Student: What is the target?

Tutor: A long-chain-fatty-acid--CoA ligase from Pteriomorphia, possibly just one domain of it. Its site combines helices, strands and loops.

Student: The target sequence is: MLCTWKGENVSTTEVANIITTLPFIIDANVYGITVPGHDGRAGMASIILKDNEEMSVEKLNAIYNHLEQKLPKYARPIVLRFERKMRTTGTFKNQKGDLMKEGFDPNIVSDPMYYLSTEAKSYMPLDKESYHHMLQSKL

The starting binder, a nanobody, is: QVQLVESGGGLVQPGGSLRLSCAASRSIANMVSVGWYRQAPGKERESVASHYFNGVIKYADSVKGRFTISRDNAKNTVYLQMNSLKPEDTAVYYCTTYSLDTYSRSWGQGTQVTVSS

Where do they meet?

Tutor: Numbering each chain sequentially, without an antibody scheme, the site spans target residues 55 to 61 and much of 112 to 136. It offers nonpolar Val57, Leu60, Met124 and Pro125, and acidic Glu119, Asp127 and Glu129. All structures and outcomes here are computed, with nothing measured in an assay.

Student: The first trial changes binder Tyr98 to Phe, in CDR3. Is predicted binding stronger or weaker?

Tutor: Stronger. The ring still rests on target Pro125 and now meets Asp127, while binder Phe53 gains target Met124. Shedding the hydroxyl may let the ring settle more closely. This becomes the parent sequence, the best so far, on which new changes are made.

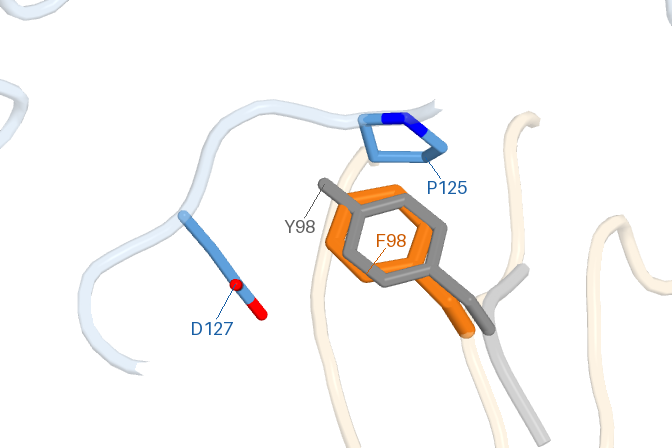
Tyr98 to Phe beside target Pro125 and Asp127, with the old side chain gray, the new one orange and target residues blue. These views use one predicted model apiece and draw its polar contacts as dashes; the description keeps to bonds found in a majority of the models.

Student: Hypothetically, would Tyr103 to Lys, in CDR3, make the binder worse or better?

Tutor: Far worse, by prediction. Tyrosine lies against target Pro112 and Tyr114 and hydrogen-bonds to the backbone of Met113 and Leu126. Lysine keeps only Pro112 and brings a positive charge near target Arg84, so lost bonds and repulsion probably both hurt.

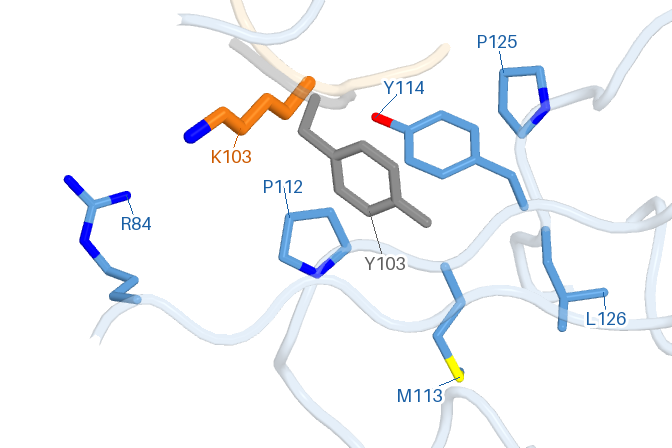
Tyr103 to Lys, with target Arg84, Pro112, Met113, Tyr114 and Leu126.

Student: True or false: Asn54 to Trp in CDR2, with Leu100 to Arg in CDR3, is predicted to outperform the parent sequence.

Tutor: False, it falls far behind, with no reliable bound arrangement. In the parent sequence, Asn54 hydrogen-bonds to the backbone of target Ala120, and Leu100 nestles among target Met55, Ser56, Val57, Leu60 and Tyr114. Bulk at the first position or charge at the second could be responsible.

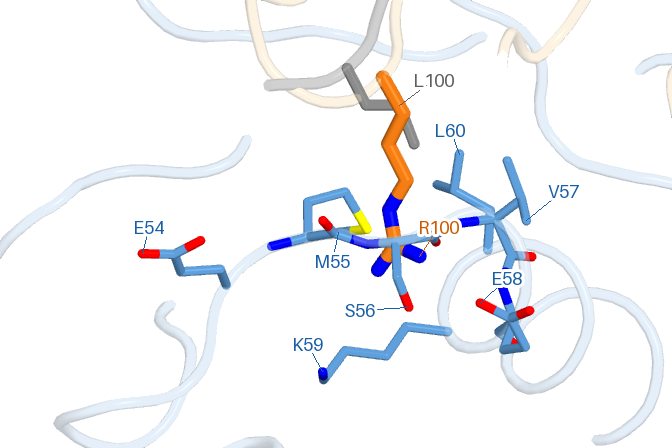
Leu100 to Arg, laid onto the earlier design's pose, near target Met55, Ser56, Val57 and Leu60.

Student: Take Val32 to Leu in CDR1, with Phe98 to Leu. Stronger or weaker in the prediction?

Tutor: Weaker. Binder residue 32 keeps target Pro125 but trades Met124 for Tyr114, and residue 98 keeps Pro125 but loses Asp127. Binder Tyr52 and Val56 find new contacts, yet hydrogen bonds from binder Glu44 to target His132 and binder Asn54 to target Ala120 disappear. The interface seems to shift, though neither change can be singled out.

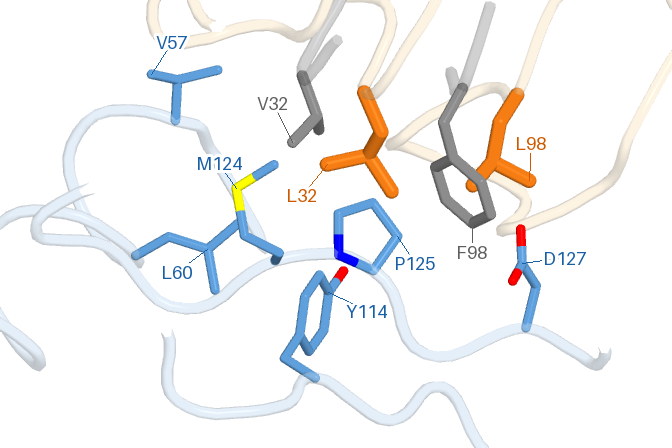
Val32 to Leu and Phe98 to Leu, with target Tyr114, Met124, Pro125 and Asp127.

Student: Would Tyr52 to Phe, in CDR2, make predicted binding worse or better?

Tutor: Neither, it is about equal. Both rings cover target Ala120 and Met124, although binder Phe53 slips off Met124. The hydroxyl appears to add little in this setting. Tyr52 stays.

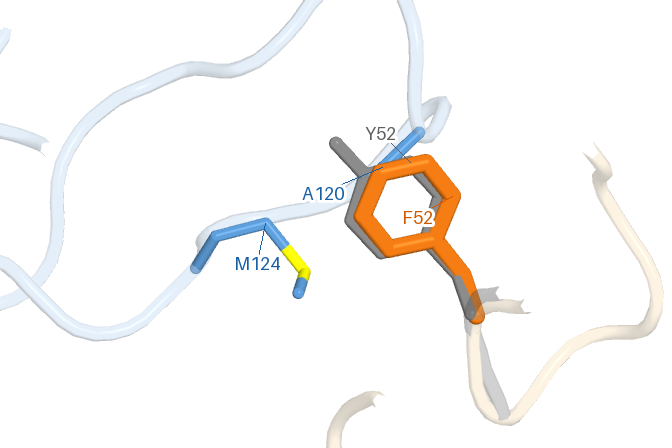
Tyr52 to Phe, with target Ala120 and Met124.

Student: True or false: Phe53 to Leu, in CDR2, would beat the parent sequence.

Tutor: False, it is predicted to underperform. Phenylalanine spans target Val57, Asn61, Ser122 and Met124, whereas leucine reaches only Val57. Binder Glu44 also loses its bond to target His132, and binder Leu100 loses target Met55. This surface seems to need a ring's breadth.

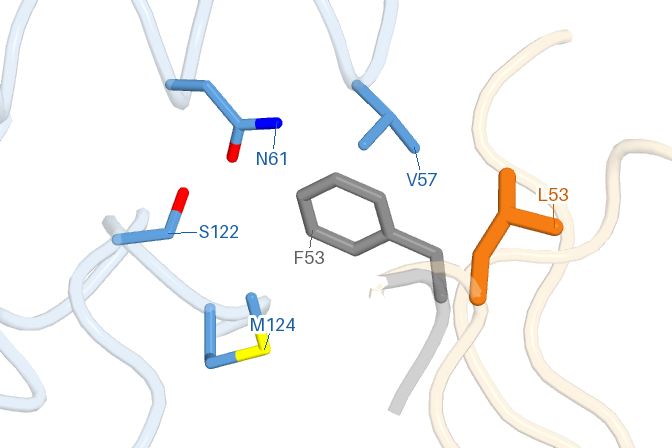
Phe53 to Leu, with target Val57, Asn61, Ser122 and Met124.

Student: Pick the word for the expected binding of Phe98 to Arg: stronger or weaker?

Tutor: Much weaker, and no convincing complex forms. Target Asp127 might look like a partner for arginine, but the phenylalanine also packs against target Pro125. A flexible, charged side chain is probably a poor substitute for that flat, nonpolar face.

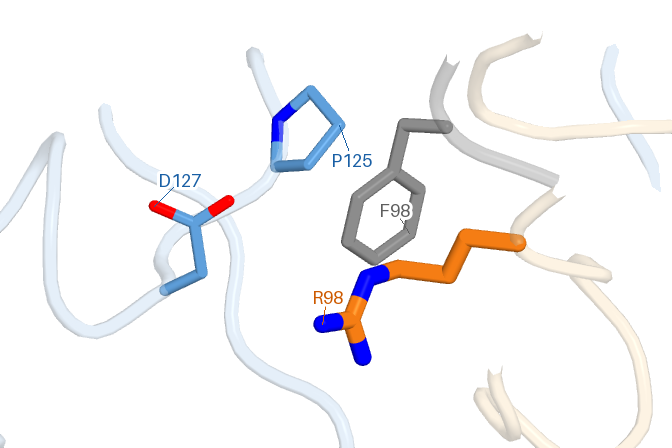
Phe98 to Arg, with target Pro125 and Asp127.

Student: Suppose Tyr52 goes to Pro. Worse or better?

Tutor: Far worse, as modelled. Proline leaves target Ala120 and only grazes Met124. Binder Phe53 and Val56 lose packing, and binder Glu44 loses its hydrogen bond, though binder Asn54 finds one to target Asn61. Besides removing the aromatic ring, proline restricts the backbone and may reshape CDR2.

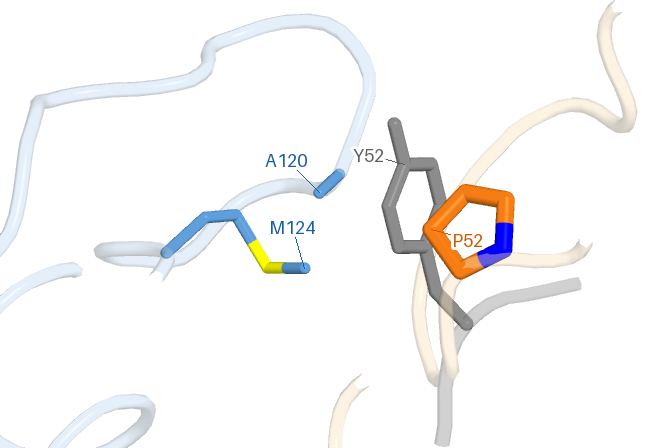
Tyr52 to Pro, with target Ala120 and Met124.

Student: True or false: Phe53 to Leu with Leu100 to Tyr outperforms the parent sequence in the prediction.

Tutor: False, it does far worse, without a dependable pose. Both changes disturb side chains that meet target Val57. Leu53 alone costs less, which suggests that Tyr100 adds to the damage.

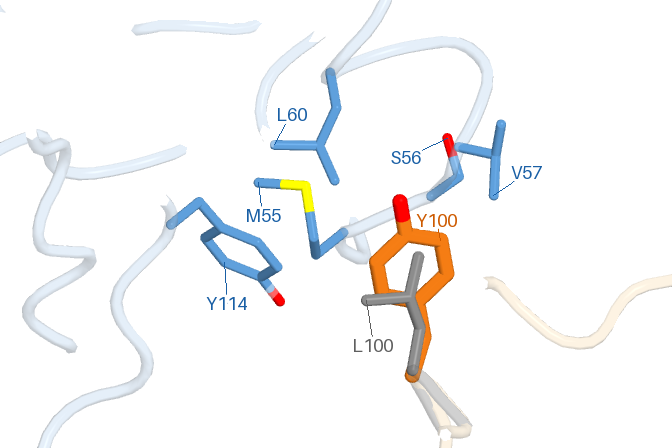
Leu100 to Tyr, with target Met55, Ser56, Val57, Leu60 and Tyr114.

Student: And Leu100 to Tyr by itself: stronger or weaker?

Tutor: Much weaker in the prediction, again with no trustworthy pose, so this change is enough on its own. The hollow around target Met55, Val57, Leu60 and Tyr114 plausibly suits a compact, nonpolar side chain. That would also fit the earlier result involving arginine.

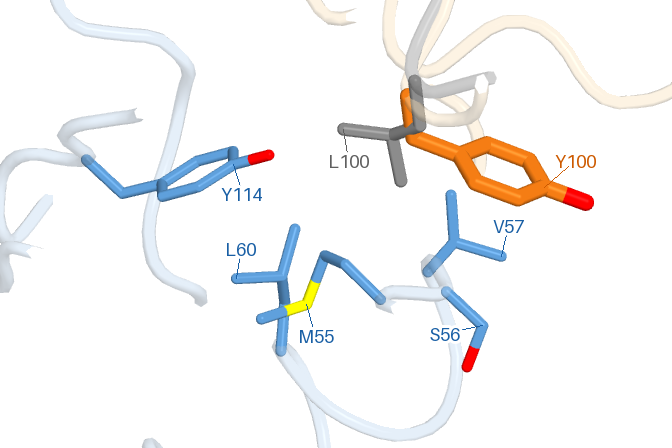
Leu100 to Tyr alone, among target Met55, Ser56, Val57, Leu60 and Tyr114.

Student: Would Met31 to Phe in CDR1, with Phe98 to Arg, be expected to bind worse or better?

Tutor: Far worse, with no clear placement on the target. Binder Met31 has no lasting target contact to begin with, and Arg98 alone already has this effect. Phe31 fails to rescue it, but its own effect is unknown.

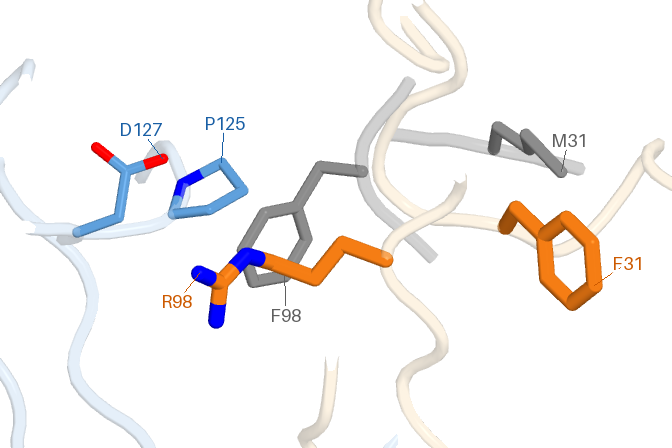
Phe98 to Arg and Met31 to Phe, with target Pro125 and Asp127.

Student: True or false: Tyr52 to Lys with Phe98 to Tyr would outperform the parent sequence.

Tutor: False, it is predicted to do far worse, and no reliable complex emerges. The starting binder docks with Tyr98, so suspicion falls mainly on Lys52, which replaces the ring over target Ala120 and Met124 with a charged chain. Lys52 is not tried alone, however.

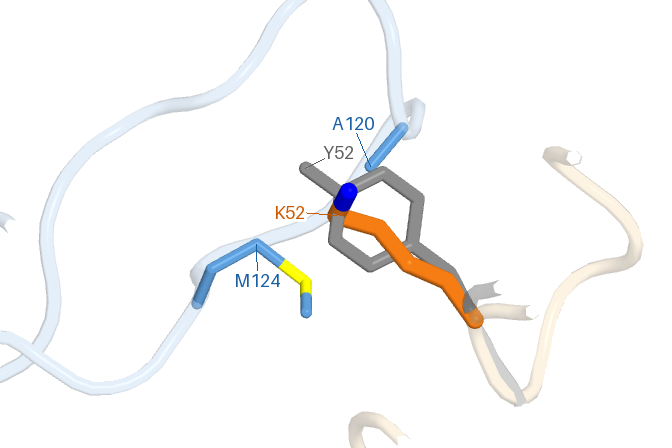
Tyr52 to Lys, with target Ala120 and Met124.

Student: Consider Ser33 to Phe in CDR1, with Phe53 to Tyr. Is computed binding stronger or weaker?

Tutor: Much stronger. Ser33 has no steady target contact, whereas Phe33 rests on target Pro125. Tyr53 keeps the old ring's contacts and adds hydrogen bonds to target Ser122 and the backbone of Asn61. Binder Asn54 also bonds to the backbone of target Lys121, and binder Arg105 reaches target Glu129. Extra packing and a well-placed hydroxyl may both help, but the credit cannot be divided. Both changes enter the parent sequence.

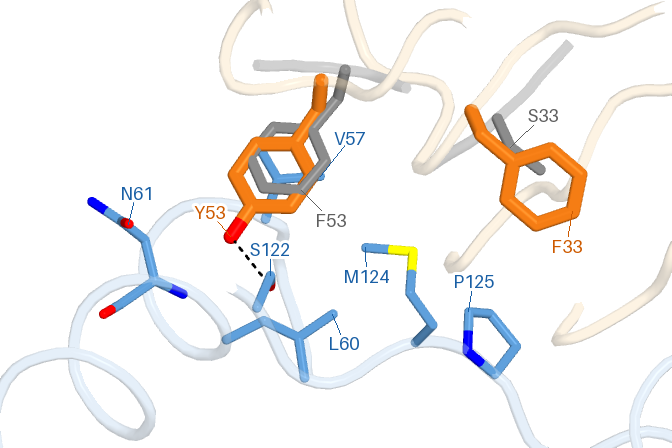
Phe53 to Tyr and Ser33 to Phe, with target Val57, Asn61, Ser122, Met124 and Pro125.

Student: Hypothetically, is Tyr103 to Leu worse or better for binding?

Tutor: Worse, the prediction says. Leucine only brushes target Pro112 and Tyr114, and the backbone bonds to Met113 and Leu126 vanish. Binder Phe98 loses target Asp127, and binder Leu100 loses target Leu60. Together with the lysine result, this suggests that tyrosine's ring and hydrogen bonding help seat CDR3.

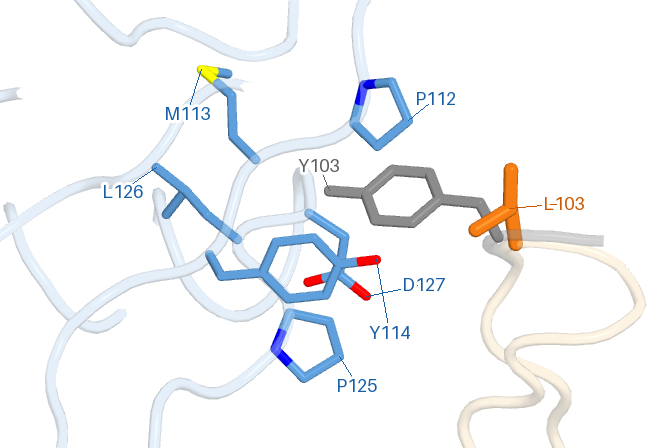
Tyr103 to Leu, with target Pro112, Met113, Tyr114 and Leu126.

Student: True or false: Lys58 to Asn, in CDR2, is expected to outperform the parent sequence.

Tutor: True, it comes out ahead. Lysine's salt bridge to target Glu119 gives way to a hydrogen bond from asparagine, and binder Tyr52 now bonds to Glu119 too. The shorter side chain may let both reach the glutamate, outweighing the lost charge pair. Asn58 joins the parent sequence.

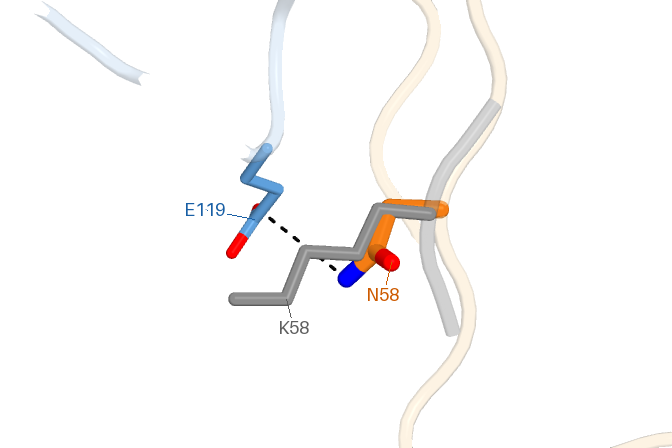
Lys58 to Asn, with target Glu119.

Student: Which word fits predicted binding for Tyr53 to Lys: stronger or weaker?

Tutor: Weaker by a wide margin, with no credible pose. Lysine can donate hydrogen bonds, but presumably cannot reproduce tyrosine's packing on target Val57 and Met124 while holding Asn61 and Ser122. As with leucine, the missing ring seems to matter.

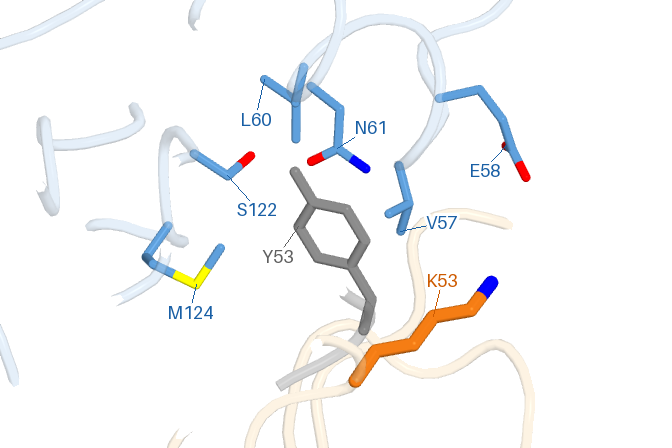
Tyr53 to Lys, with target Val57, Asn61, Ser122 and Met124.

Student: Would Asn30 to His, in CDR1, make modelled binding worse or better?

Tutor: Neither, it is about the same. Both side chains merely skim target Val57, so there is probably little to gain or lose in this swap. Asn30 stays.

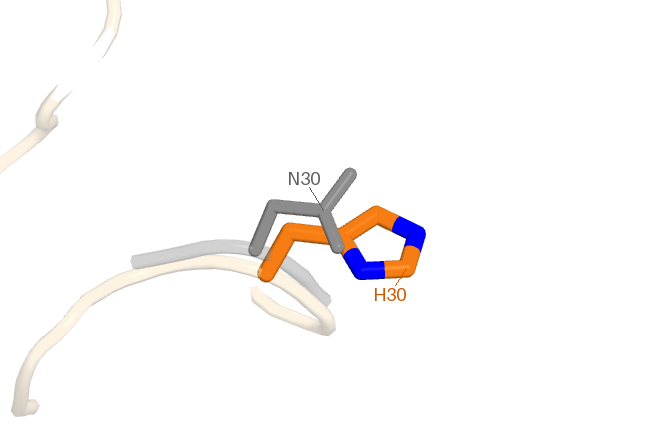
Asn30 to His, with no target residue close enough to be drawn.

Student: True or false: Val32 to Trp would outperform the parent sequence.

Tutor: False, it is predicted to fall far short. Tryptophan keeps target Pro125 and reaches Met55, Val57, Leu60 and Tyr114, but leaves Met124. Meanwhile binder Tyr52, Tyr53 and Asn54 lose hydrogen bonds to target Glu119, Asn61 and Lys121, respectively. The large ring may pry CDR2 out of position, so touching more of the target need not help.

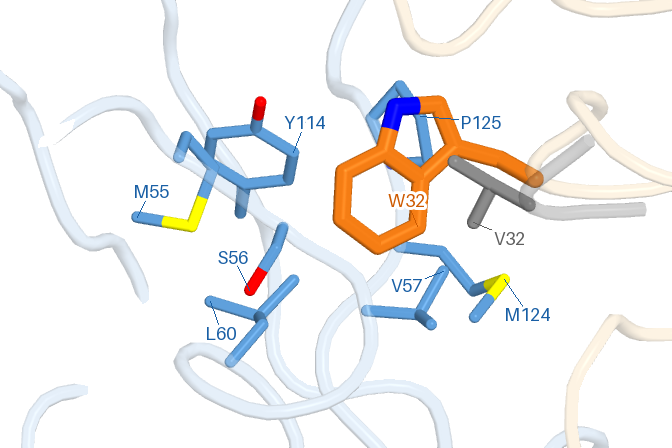
Val32 to Trp, with target Met55, Val57, Leu60, Tyr114, Met124 and Pro125.

Student: Which design is best overall?

Tutor: The one carrying Ser33 to Phe, Phe53 to Tyr, Lys58 to Asn and Tyr98 to Phe. It is predicted to bind far better than the starting binder, with a confidently modelled interface.

Its sequence is: QVQLVESGGGLVQPGGSLRLSCAASRSIANMVFVGWYRQAPGKERESVASHYYNGVINYADSVKGRFTISRDNAKNTVYLQMNSLKPEDTAVYYCTTFSLDTYSRSWGQGTQVTVSS

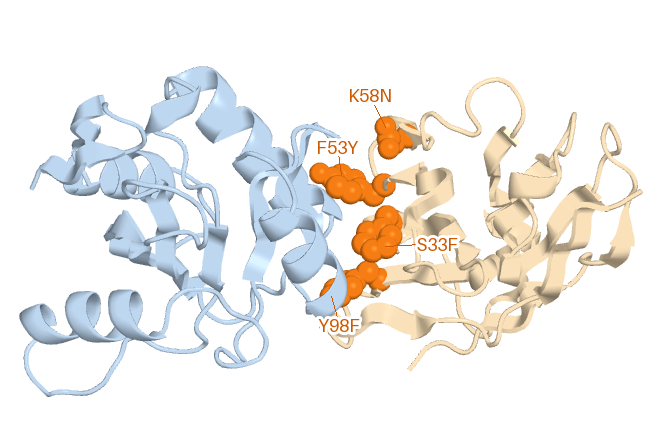
The whole final complex, with the target pale blue, the binder pale orange and side chains that differ from the start as orange spheres.

Student: So what does this target want from a binder?

Tutor: The predictions favor closely fitted nonpolar packing, edged with hydrogen bonds. Around target Met124 and Pro125, that means a small Val32, Phe98 and an aromatic ring at binder position 52. Phe33 and Tyr53 are favored as a pair, with Tyr53 bonding to target Asn61 and Ser122. Binder Leu100 fills the hollow by target Val57 and Leu60, while binder Tyr103 combines packing with backbone bonds.

At target Glu119, they favor a neutral Asn58 working alongside Tyr52. Binder Asn54 bonds to the target backbone, and binder Arg45 and Arg105 form salt bridges with target Glu129 and Asp127, though these arginines are never varied.

They disfavor positive charges in place of the binder's rings, larger side chains at 32 or 100, proline at 52, and leucine at 53 or 103.